# Antibody substitutions against a Kingdonia uniflora protein

The target is a pentatricopeptide repeat-containing protein from Kingdonia uniflora.

Target sequence: MRIQFSGTTLLQIYIYLCGDLSYAKRVFDNDAYCKDEISWSSIIAGYGLHGKGNEAVSLFNGMLQMGIKPNSITLVGVISGCGRSGLVKEGLNIYNSAVTVYRISPTVEDCACVVDMLGQVGQLDRALEFINSMPVKPSPSV

Starting antibody Fv, with heavy (HC) and light (LC) chains each numbered sequentially: VH: QVQLQQSGAELMKPGASVKISCKATGYDLTDDDVEWVKQRPGHGLEWIGEIYHYLYFRHYNEKFKGKATFTADKSSNTAYMQLSSLTSEDSAVYYCARQPLYPIADPVYWGQGTSVTVSS VL: DIKMTQSPSSMYASLGERVTITCKASQDSGLTLNWFQQKPGKSPKTLIYRTDNKADGVPSRFSGSGSGQDYSLTISSLEYEDMGIYYCLQGRELTDTFGSGTKLEIK

Predicted complex (target, then binder):
Amino acid sequence: MRIQFSGTTLLQIYIYLCGDLSYAKRVFDNDAYCKDEISWSSIIAGYGLHGKGNEAVSLFNGMLQMGIKPNSITLVGVISGCGRSGLVKEGLNIYNSAVTVYRISPTVEDCACVVDMLGQVGQLDRALEFINSMPVKPSPSV
Amino acid sequence: QVQLQQSGAELMKPGASVKISCKATGYDLTDDDVEWVKQRPGHGLEWIGEIYHYLYFRHYNEKFKGKATFTADKSSNTAYMQLSSLTSEDSAVYYCARQPLYPIADPVYWGQGTSVTVSS
Amino acid sequence: DIKMTQSPSSMYASLGERVTITCKASQDSGLTLNWFQQKPGKSPKTLIYRTDNKADGVPSRFSGSGSGQDYSLTISSLEYEDMGIYYCLQGRELTDTFGSGTKLEIK
Repeated sequence: MRIQFSGTTLLQIYIYLCGDLSYAKRVFDNDAYCKDEISWSSIIAGYGLHGKGNEAVSLFNGMLQMGIKPNSITLVGVISGCGRSGLVKEGLNIYNSAVTVYRISPTVEDCACVVDMLGQVGQLDRALEFINSMPVKPSPSV
Repeated sequence: QVQLQQSGAELMKPGASVKISCKATGYDLTDDDVEWVKQRPGHGLEWIGEIYHYLYFRHYNEKFKGKATFTADKSSNTAYMQLSSLTSEDSAVYYCARQPLYPIADPVYWGQGTSVTVSS
Repeated sequence: DIKMTQSPSSMYASLGERVTITCKASQDSGLTLNWFQQKPGKSPKTLIYRTDNKADGVPSRFSGSGSGQDYSLTISSLEYEDMGIYYCLQGRELTDTFGSGTKLEIK
């Protein structure tokens, strides 16, 4: 029996099970594939988790240009990608825009990504200022 | 139309402090960051730092720590930079600026500049 | 901090010529490079942000390119109004860094 997968299912398989971003990107770029919020958030998060910060940012801009609303999964993906790629200013600006322009209520995970990003570049004083100003308090890590 | 209107020129004595204002019209200052830039006569541009009003987050170029202090007043929609302990090295034109946010939508806006002259 | 080496420091060019100004970063800037134009007695004006995105109202003859440590601003056909000083600015880290500037004059 032949098993058929949707474009979104194949995308997630190649990102999360296989770690094959190149093939995942080809699936995402297929003209027959109807891109929605889940497909955009999956590819952006995939690139972010693999340290491809510039690519994650480029995809994020593409998502916005297509009129697709970002969500917390998208933000975690692009901000963590920025942190892993050393794009600290850009990650901070994306977080600020998400709150002020797109009116997204930041989750603890969104805030943790910002704190981690600042910590990775040795900006501990800035990370503490961010924690003290947050509207949402992070859970202690176990 | 978005505009950044800065305060007028200042003639100061060494050791004094000066406070430069940057009033925003056409957008809410608390929705964005404000950057500050220094330009000495015959020299290039030098980045001083920025303030993210919503995040209550300030970052200064290490060179300007202790020299520059950023504040803002939400009710007047105005950002401020105070320069302390003025010397002749502080004689410059100072700009405030707003950079594009995500998405790539808004044009960048610069204030007209504020000239500060510190007498020798 | 990332240092920016901008070249040339000054140049003369003829109307209609193609002009290229370069900035080299001391380390990978991650495409976070902006370009500004400043005319005498005026505030700087943003031309290009994030390497190759033109700001609103910027003529089509201006373009940006680059990656890693090497970035360029190109004016495809120089016009008289393009005289002025051009600056790059990198914004990868929390502290931004300007290039030293390029003065462009028409012969």

All structures and outcomes here are computed from models of the interface, not measured.

## Round 1

What follows from glutamate in place of HC Leu55 and serine in place of LC Leu94?

Prediction: Predicted affinity decreases sharply, so the starting design remains the parent. HC Leu55 originally rests against target Tyr95 and Phe130, and LC Leu94 against target Val88 and Gln123. Polar replacements probably suit these largely nonpolar patches poorly, though the variant cannot be placed reliably.

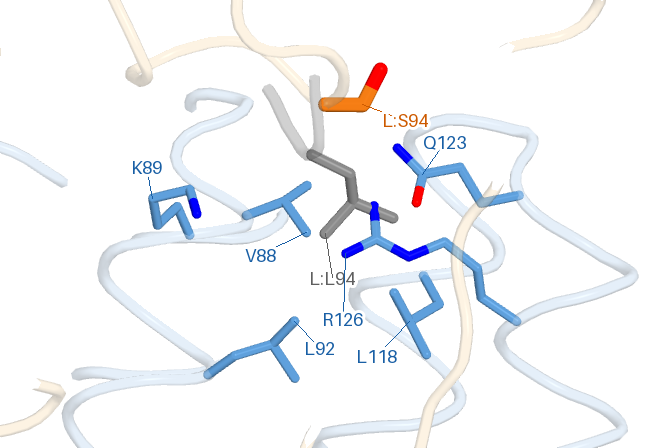
Serine (orange) in place of LC Leu94 (gray), with target residues including Val88, Lys89 and Gln123 in blue. Dashes in these pictures mark polar contacts in a single prediction; the text follows the consensus of the predictions, so the two can differ.

## Round 2

How does methionine fare in place of both HC Tyr102 and LC Leu94?

Prediction: The pair lowers predicted affinity. HC Met102 still reaches target Phe60 and Ile94 but lacks the hydroxyl to hydrogen-bond with target Glu90. LC Met94 only grazes the surface and loses a backbone hydrogen bond to target Lys89. Hydrophobicity alone seems insufficient.

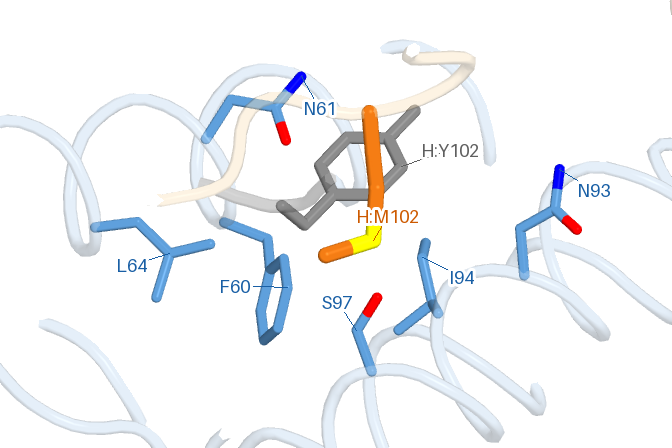
Methionine in place of HC Tyr102 near target Phe60, Leu64 and Ile94, with the old binder overlaid on the new pose.

## Round 3

What happens with glycine in place of HC Tyr54 and proline in place of HC Leu55?

Prediction: Predicted affinity decreases. Glycine gives up contact with target Val99 and Thr100. Proline loses leucine's packing against target Tyr95 and Phe130 and its backbone hydrogen bond to target Ser133. Both residues can also reshape a loop, which may contribute.

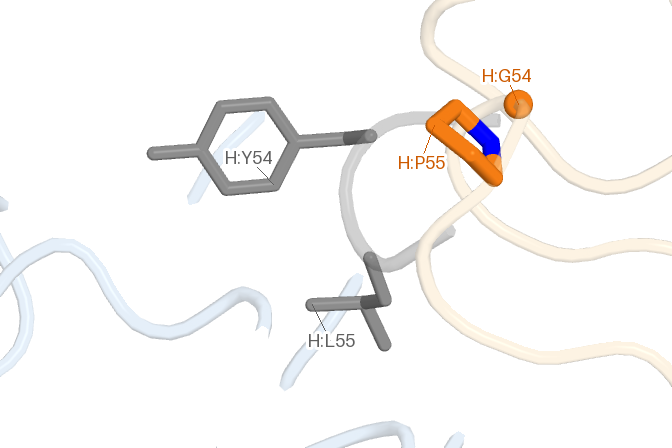
Glycine and proline in place of HC Tyr54 and Leu55, with the old binder overlaid on the new pose.

## Round 4

What comes of asparagine in place of HC Asp31 and glycine in place of HC Tyr56?

Prediction: Predicted affinity increases, and this variant becomes the parent. Where aspartate only skims the surface, neutral asparagine settles against target Thr100 with a backbone hydrogen bond. Glycine sheds tyrosine's packing against target Ser133, while HC His59 gains contact with target Arg126. Either substitution could supply the benefit.

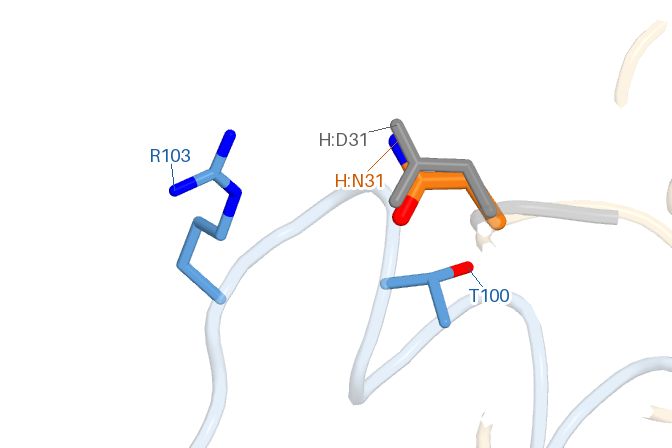
Asparagine in place of HC Asp31, beside target Thr100 and Arg103.

## Round 5

What is the effect of valine in place of both HC Gly56 and LC Ser29?

Prediction: A large decrease in predicted affinity follows. HC Val56 meets target Ser133 and LC Val29 brushes target Leu87, but HC Tyr52 and Leu55 lose their packing against target Asn96. Branched valine may distort the HC loop where glycine lets it settle.

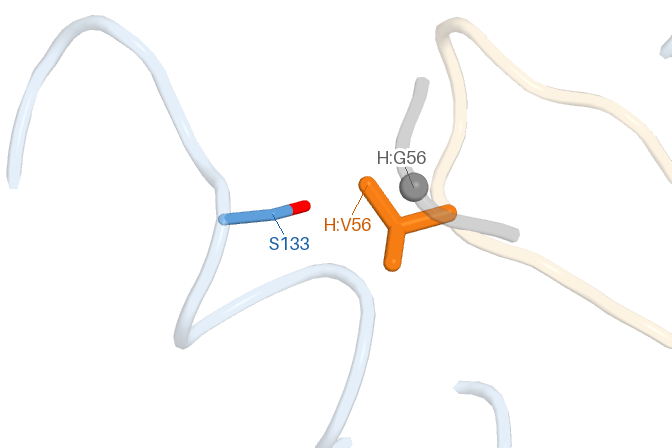
Valine in place of HC Gly56, beside target Ser133.

## Round 6

How does the parent respond to glutamate in place of HC Asp32 and alanine in place of LC Leu94?

Prediction: Its predicted affinity falls steeply. LC Leu94 nestles among target Val88, Leu118, Gln123 and Arg126, whereas alanine just reaches Gln123. The HC substitution forfeits only a faint contact with target Asn96, so the missing leucine is the likelier cause, although HC Asn31 also loses its bond to target Thr100.

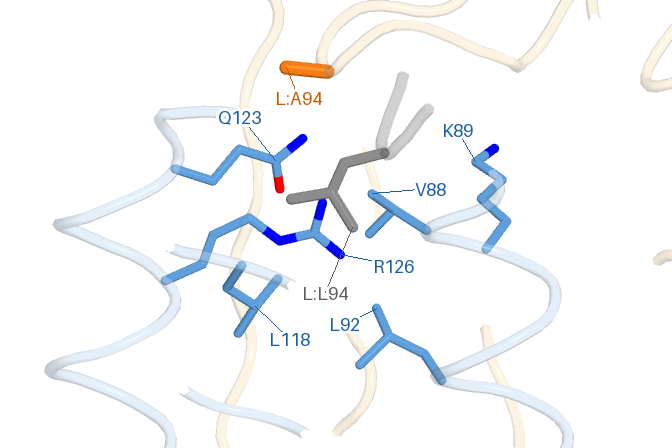
Alanine in place of LC Leu94, near target Val88, Leu118, Gln123 and Arg126.

## Round 7

What about glutamine in place of LC Gly91 and histidine in place of LC Leu94?

Prediction: Predicted affinity decreases greatly. Glutamine presses against target Lys89, which loses its packing with HC Glu50, perhaps through crowding. Of leucine's partners, histidine keeps only target Gln123, suggesting that a flat, polar ring fits this site badly.

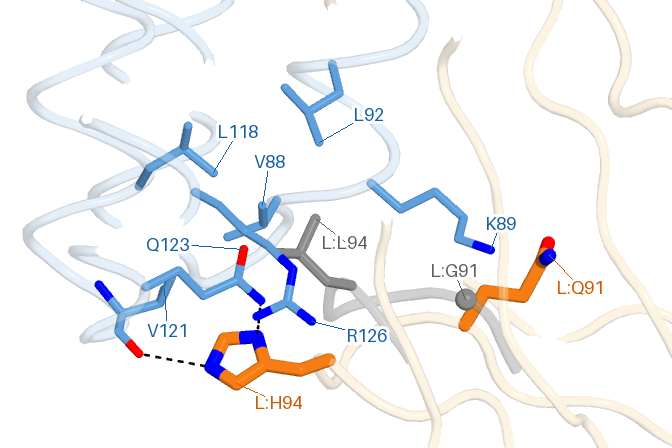
Glutamine and histidine in place of LC Gly91 and Leu94, near target Val88, Lys89 and Gln123.

## Round 8

What results from leucine in place of HC Phe57 and serine in place of HC Tyr102?

Prediction: Together they reduce predicted affinity. Leucine keeps contact with target Leu92 and trades target Arg126 for Glu129 and Phe130. Serine loses the ring's packing against target Val57 and Ile94 and the backbone hydrogen bond to target Ser97, probably the greater cost.

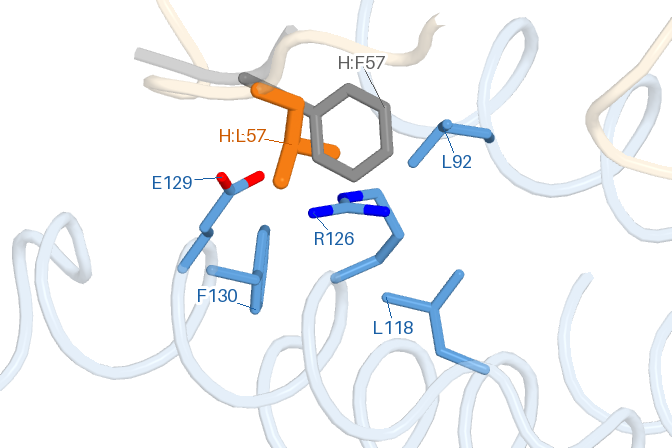
Leucine in place of HC Phe57, near target Leu92, Arg126, Glu129 and Phe130.

## Round 9

How do alanine in place of HC Tyr54 and serine in place of LC Gly30 fare?

Prediction: They increase predicted affinity, and both pass into the new parent. Alanine surrenders tyrosine's packing against target Val99 and Thr100, and serine, like glycine, only grazes target Asn54. The benefit may be indirect, since new hydrogen bonds join HC Ile104 to target Asn61 and LC Asp28 to target Asn54.

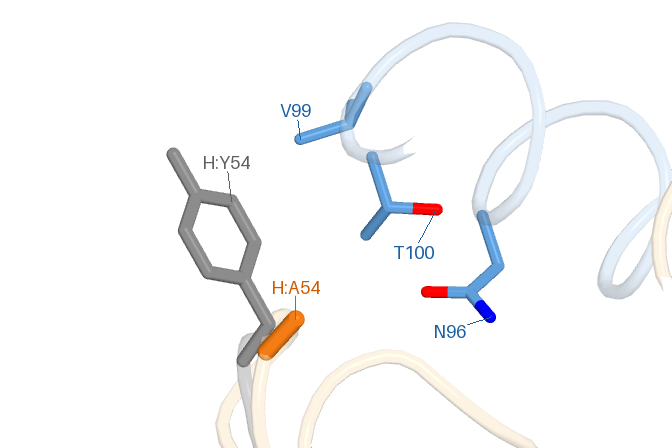
Alanine in place of HC Tyr54, near target Asn96, Val99 and Thr100.

## Round 10

What happens with aspartate in place of HC Glu50 and leucine in place of HC Pro103?

Prediction: Predicted affinity drops sharply. In the parent, glutamate forms a salt bridge with target Lys89 and proline lies against target Leu64. A shorter acid and a looser loop could disturb both contacts, but no dependable model of the variant emerges.

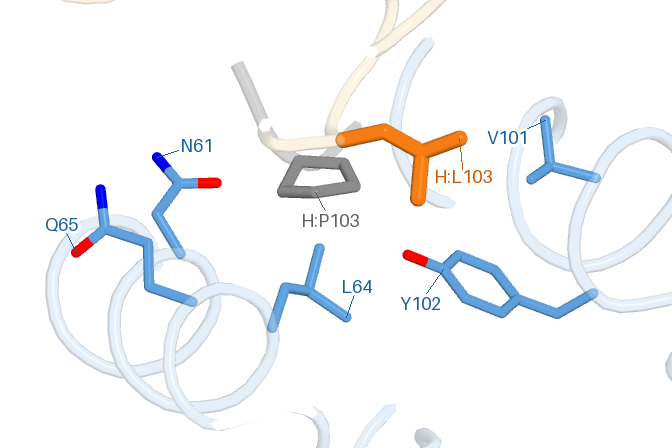
Leucine in place of HC Pro103, near target Asn61, Leu64 and Gln65.

## Round 11

What follows from valine in place of HC Leu101 and lysine in place of HC Pro103?

Prediction: The result is a decrease in predicted affinity. The shorter valine loses leucine's contact with target Val101. Lysine abandons target Leu64 and finds no lasting partner, plausibly because a flexible, charged side chain is ill suited to that nonpolar spot.

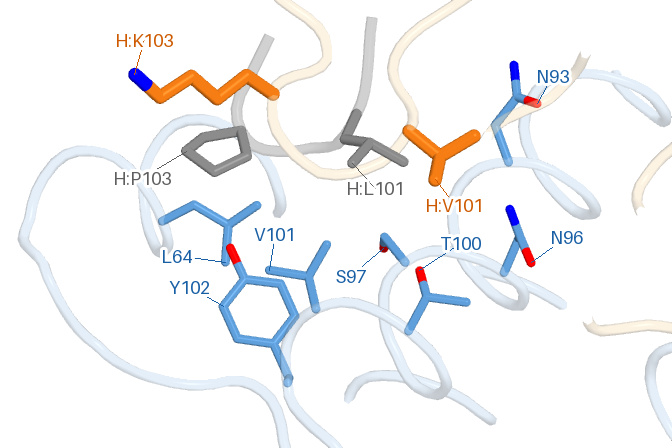
Valine and lysine in place of HC Leu101 and Pro103, near target Leu64, Asn93 and Val101.

## Round 12

What is the effect of glutamate in place of HC Pro103 and glutamine in place of LC Arg92?

Prediction: Predicted affinity decreases markedly. Glutamate lies against target Tyr102 instead of Leu64. Glutamine keeps a backbone pairing with target Lys89 but loses arginine's hydrogen bonds to the backbone of target Ser85 and Val88. Arginine's reach may help secure this target loop.

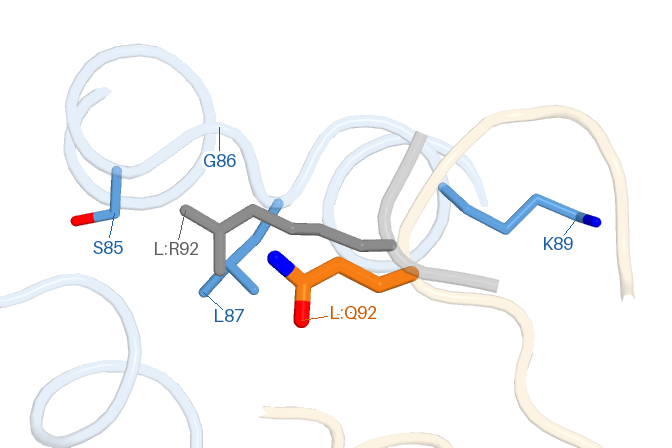
Glutamine in place of LC Arg92, beside target Ser85, Gly86, Leu87 and Lys89.

## Round 13

What comes of isoleucine in place of HC Leu101 and alanine in place of LC Asp96?

Prediction: Predicted affinity goes down. Isoleucine contacts target Asn93 instead of Val101, and neighbouring HC Tyr102 loses its hydrogen bond to target Glu90. Alanine removes a salt bridge with target Lys89. Either loss could explain the decrease.

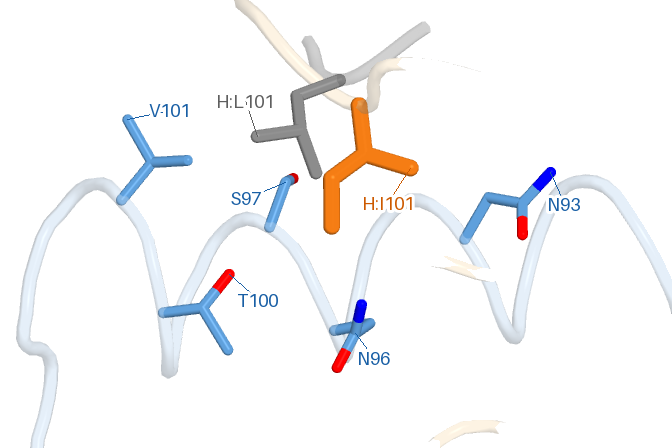
Isoleucine in place of HC Leu101, near target Asn93, Ser97 and Val101.

## Round 14

What about histidine in place of HC Asp33 and lysine in place of HC Phe57?

Prediction: This pair cuts predicted affinity heavily. The parent's aspartate sits loosely by target Lys89, while its phenylalanine lies against target Leu92, Arg126 and Phe130. Lysine would bring positive charge to a greasy patch beside an arginine, a plausible penalty, though the variant's placement is uncertain.

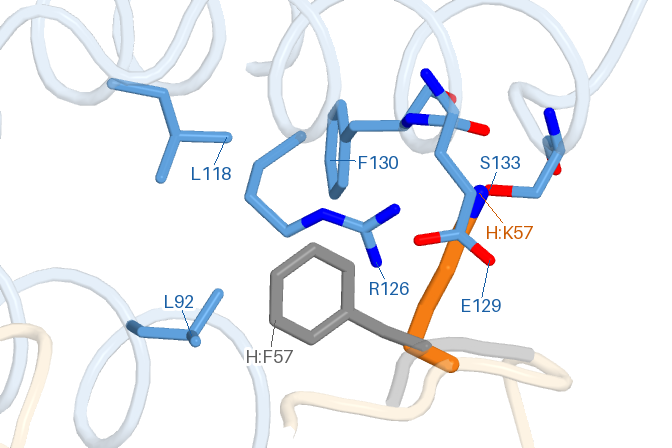
Lysine in place of HC Phe57 near target Leu92, Arg126 and Phe130, with the variant overlaid on the parent's pose.

## Round 15

How does the parent respond to aspartate in place of HC Glu50 and tyrosine in place of HC Arg58?

Prediction: Predicted affinity decreases steeply. Aspartate preserves the salt bridge with target Lys89 but not the packing, hinting that length matters alongside charge. Tyrosine loses arginine's backbone hydrogen bond to target Arg126, which also slips away from LC Leu94.

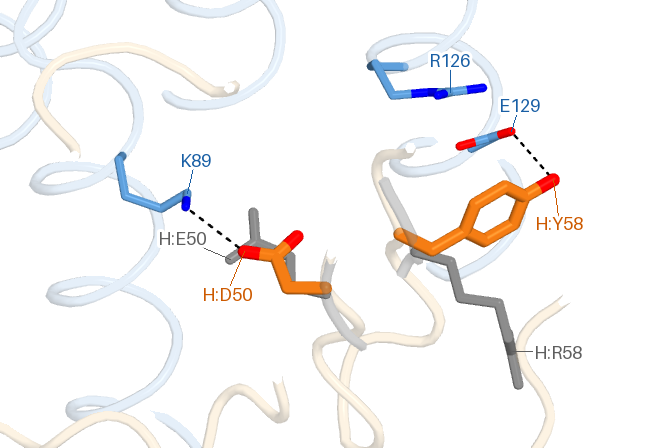
Aspartate and tyrosine in place of HC Glu50 and Arg58, near target Lys89, Arg126 and Glu129.

## Round 16

What results from leucine in place of HC Tyr52 and proline in place of HC Arg58?

Prediction: Predicted affinity falls far below the parent's. Leucine cannot reproduce tyrosine's hydrogen bond to target Asn93, and proline may distort the backbone that bonds to target Arg126. Both explanations are tentative, as the variant has no trustworthy bound model.

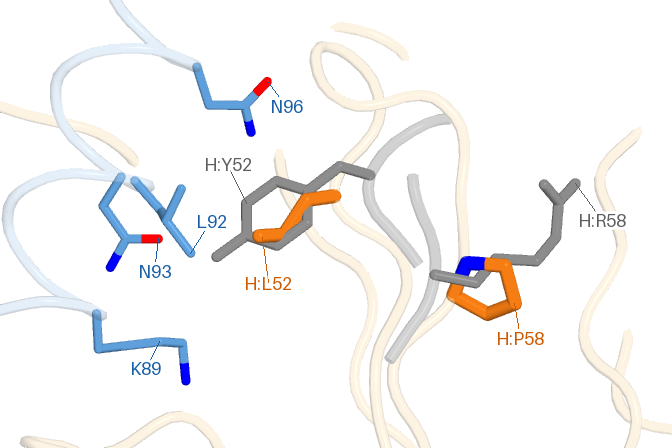
Leucine and proline in place of HC Tyr52 and Arg58, near target Leu92, Asn93 and Asn96.

## The resulting design

The best design is the parent from round 9, with predicted affinity far above the start and a confidently modelled interface. It carries HC Asn31 and Gly56 from round 4, plus HC Ala54 and LC Ser30.

Final sequence: VH: QVQLQQSGAELMKPGASVKISCKATGYDLTNDDVEWVKQRPGHGLEWIGEIYHALGFRHYNEKFKGKATFTADKSSNTAYMQLSSLTSEDSAVYYCARQPLYPIADPVYWGQGTSVTVSS VL: DIKMTQSPSSMYASLGERVTITCKASQDSSLTLNWFQQKPGKSPKTLIYRTDNKADGVPSRFSGSGSGQDYSLTISSLEYEDMGIYYCLQGRELTDTFGSGTKLEIK

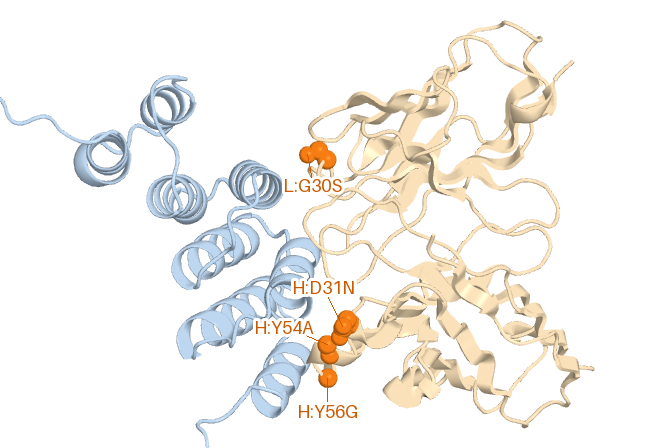
The final complex, with the target pale blue, the binder pale orange and side chains that differ from the start as orange spheres.

## What this target wants

Because every round pairs substitutions, individual preferences are inferences. The predictions favor acids around target Lys89, namely full-length HC Glu50 and LC Asp96, with LC Arg92 holding the adjacent target backbone and LC Arg50 pairing with target Glu90.

They also favor leucine at LC 94, HC 55 and HC 101, proline at HC 103, and aromatic HC Tyr52, Phe57 and Tyr102 against the target's helices, where the tyrosines add hydrogen bonds. HC Arg58 is worth keeping beside target Arg126. At the edges, HC Asn31 and the small HC Ala54, HC Gly56 and LC Ser30 accompany higher predicted affinity.

The predictions argue against putting charge on nonpolar patches, shortening or crowding the partners of target Lys89, introducing proline at HC 55 or 58, and replacing LC Leu94.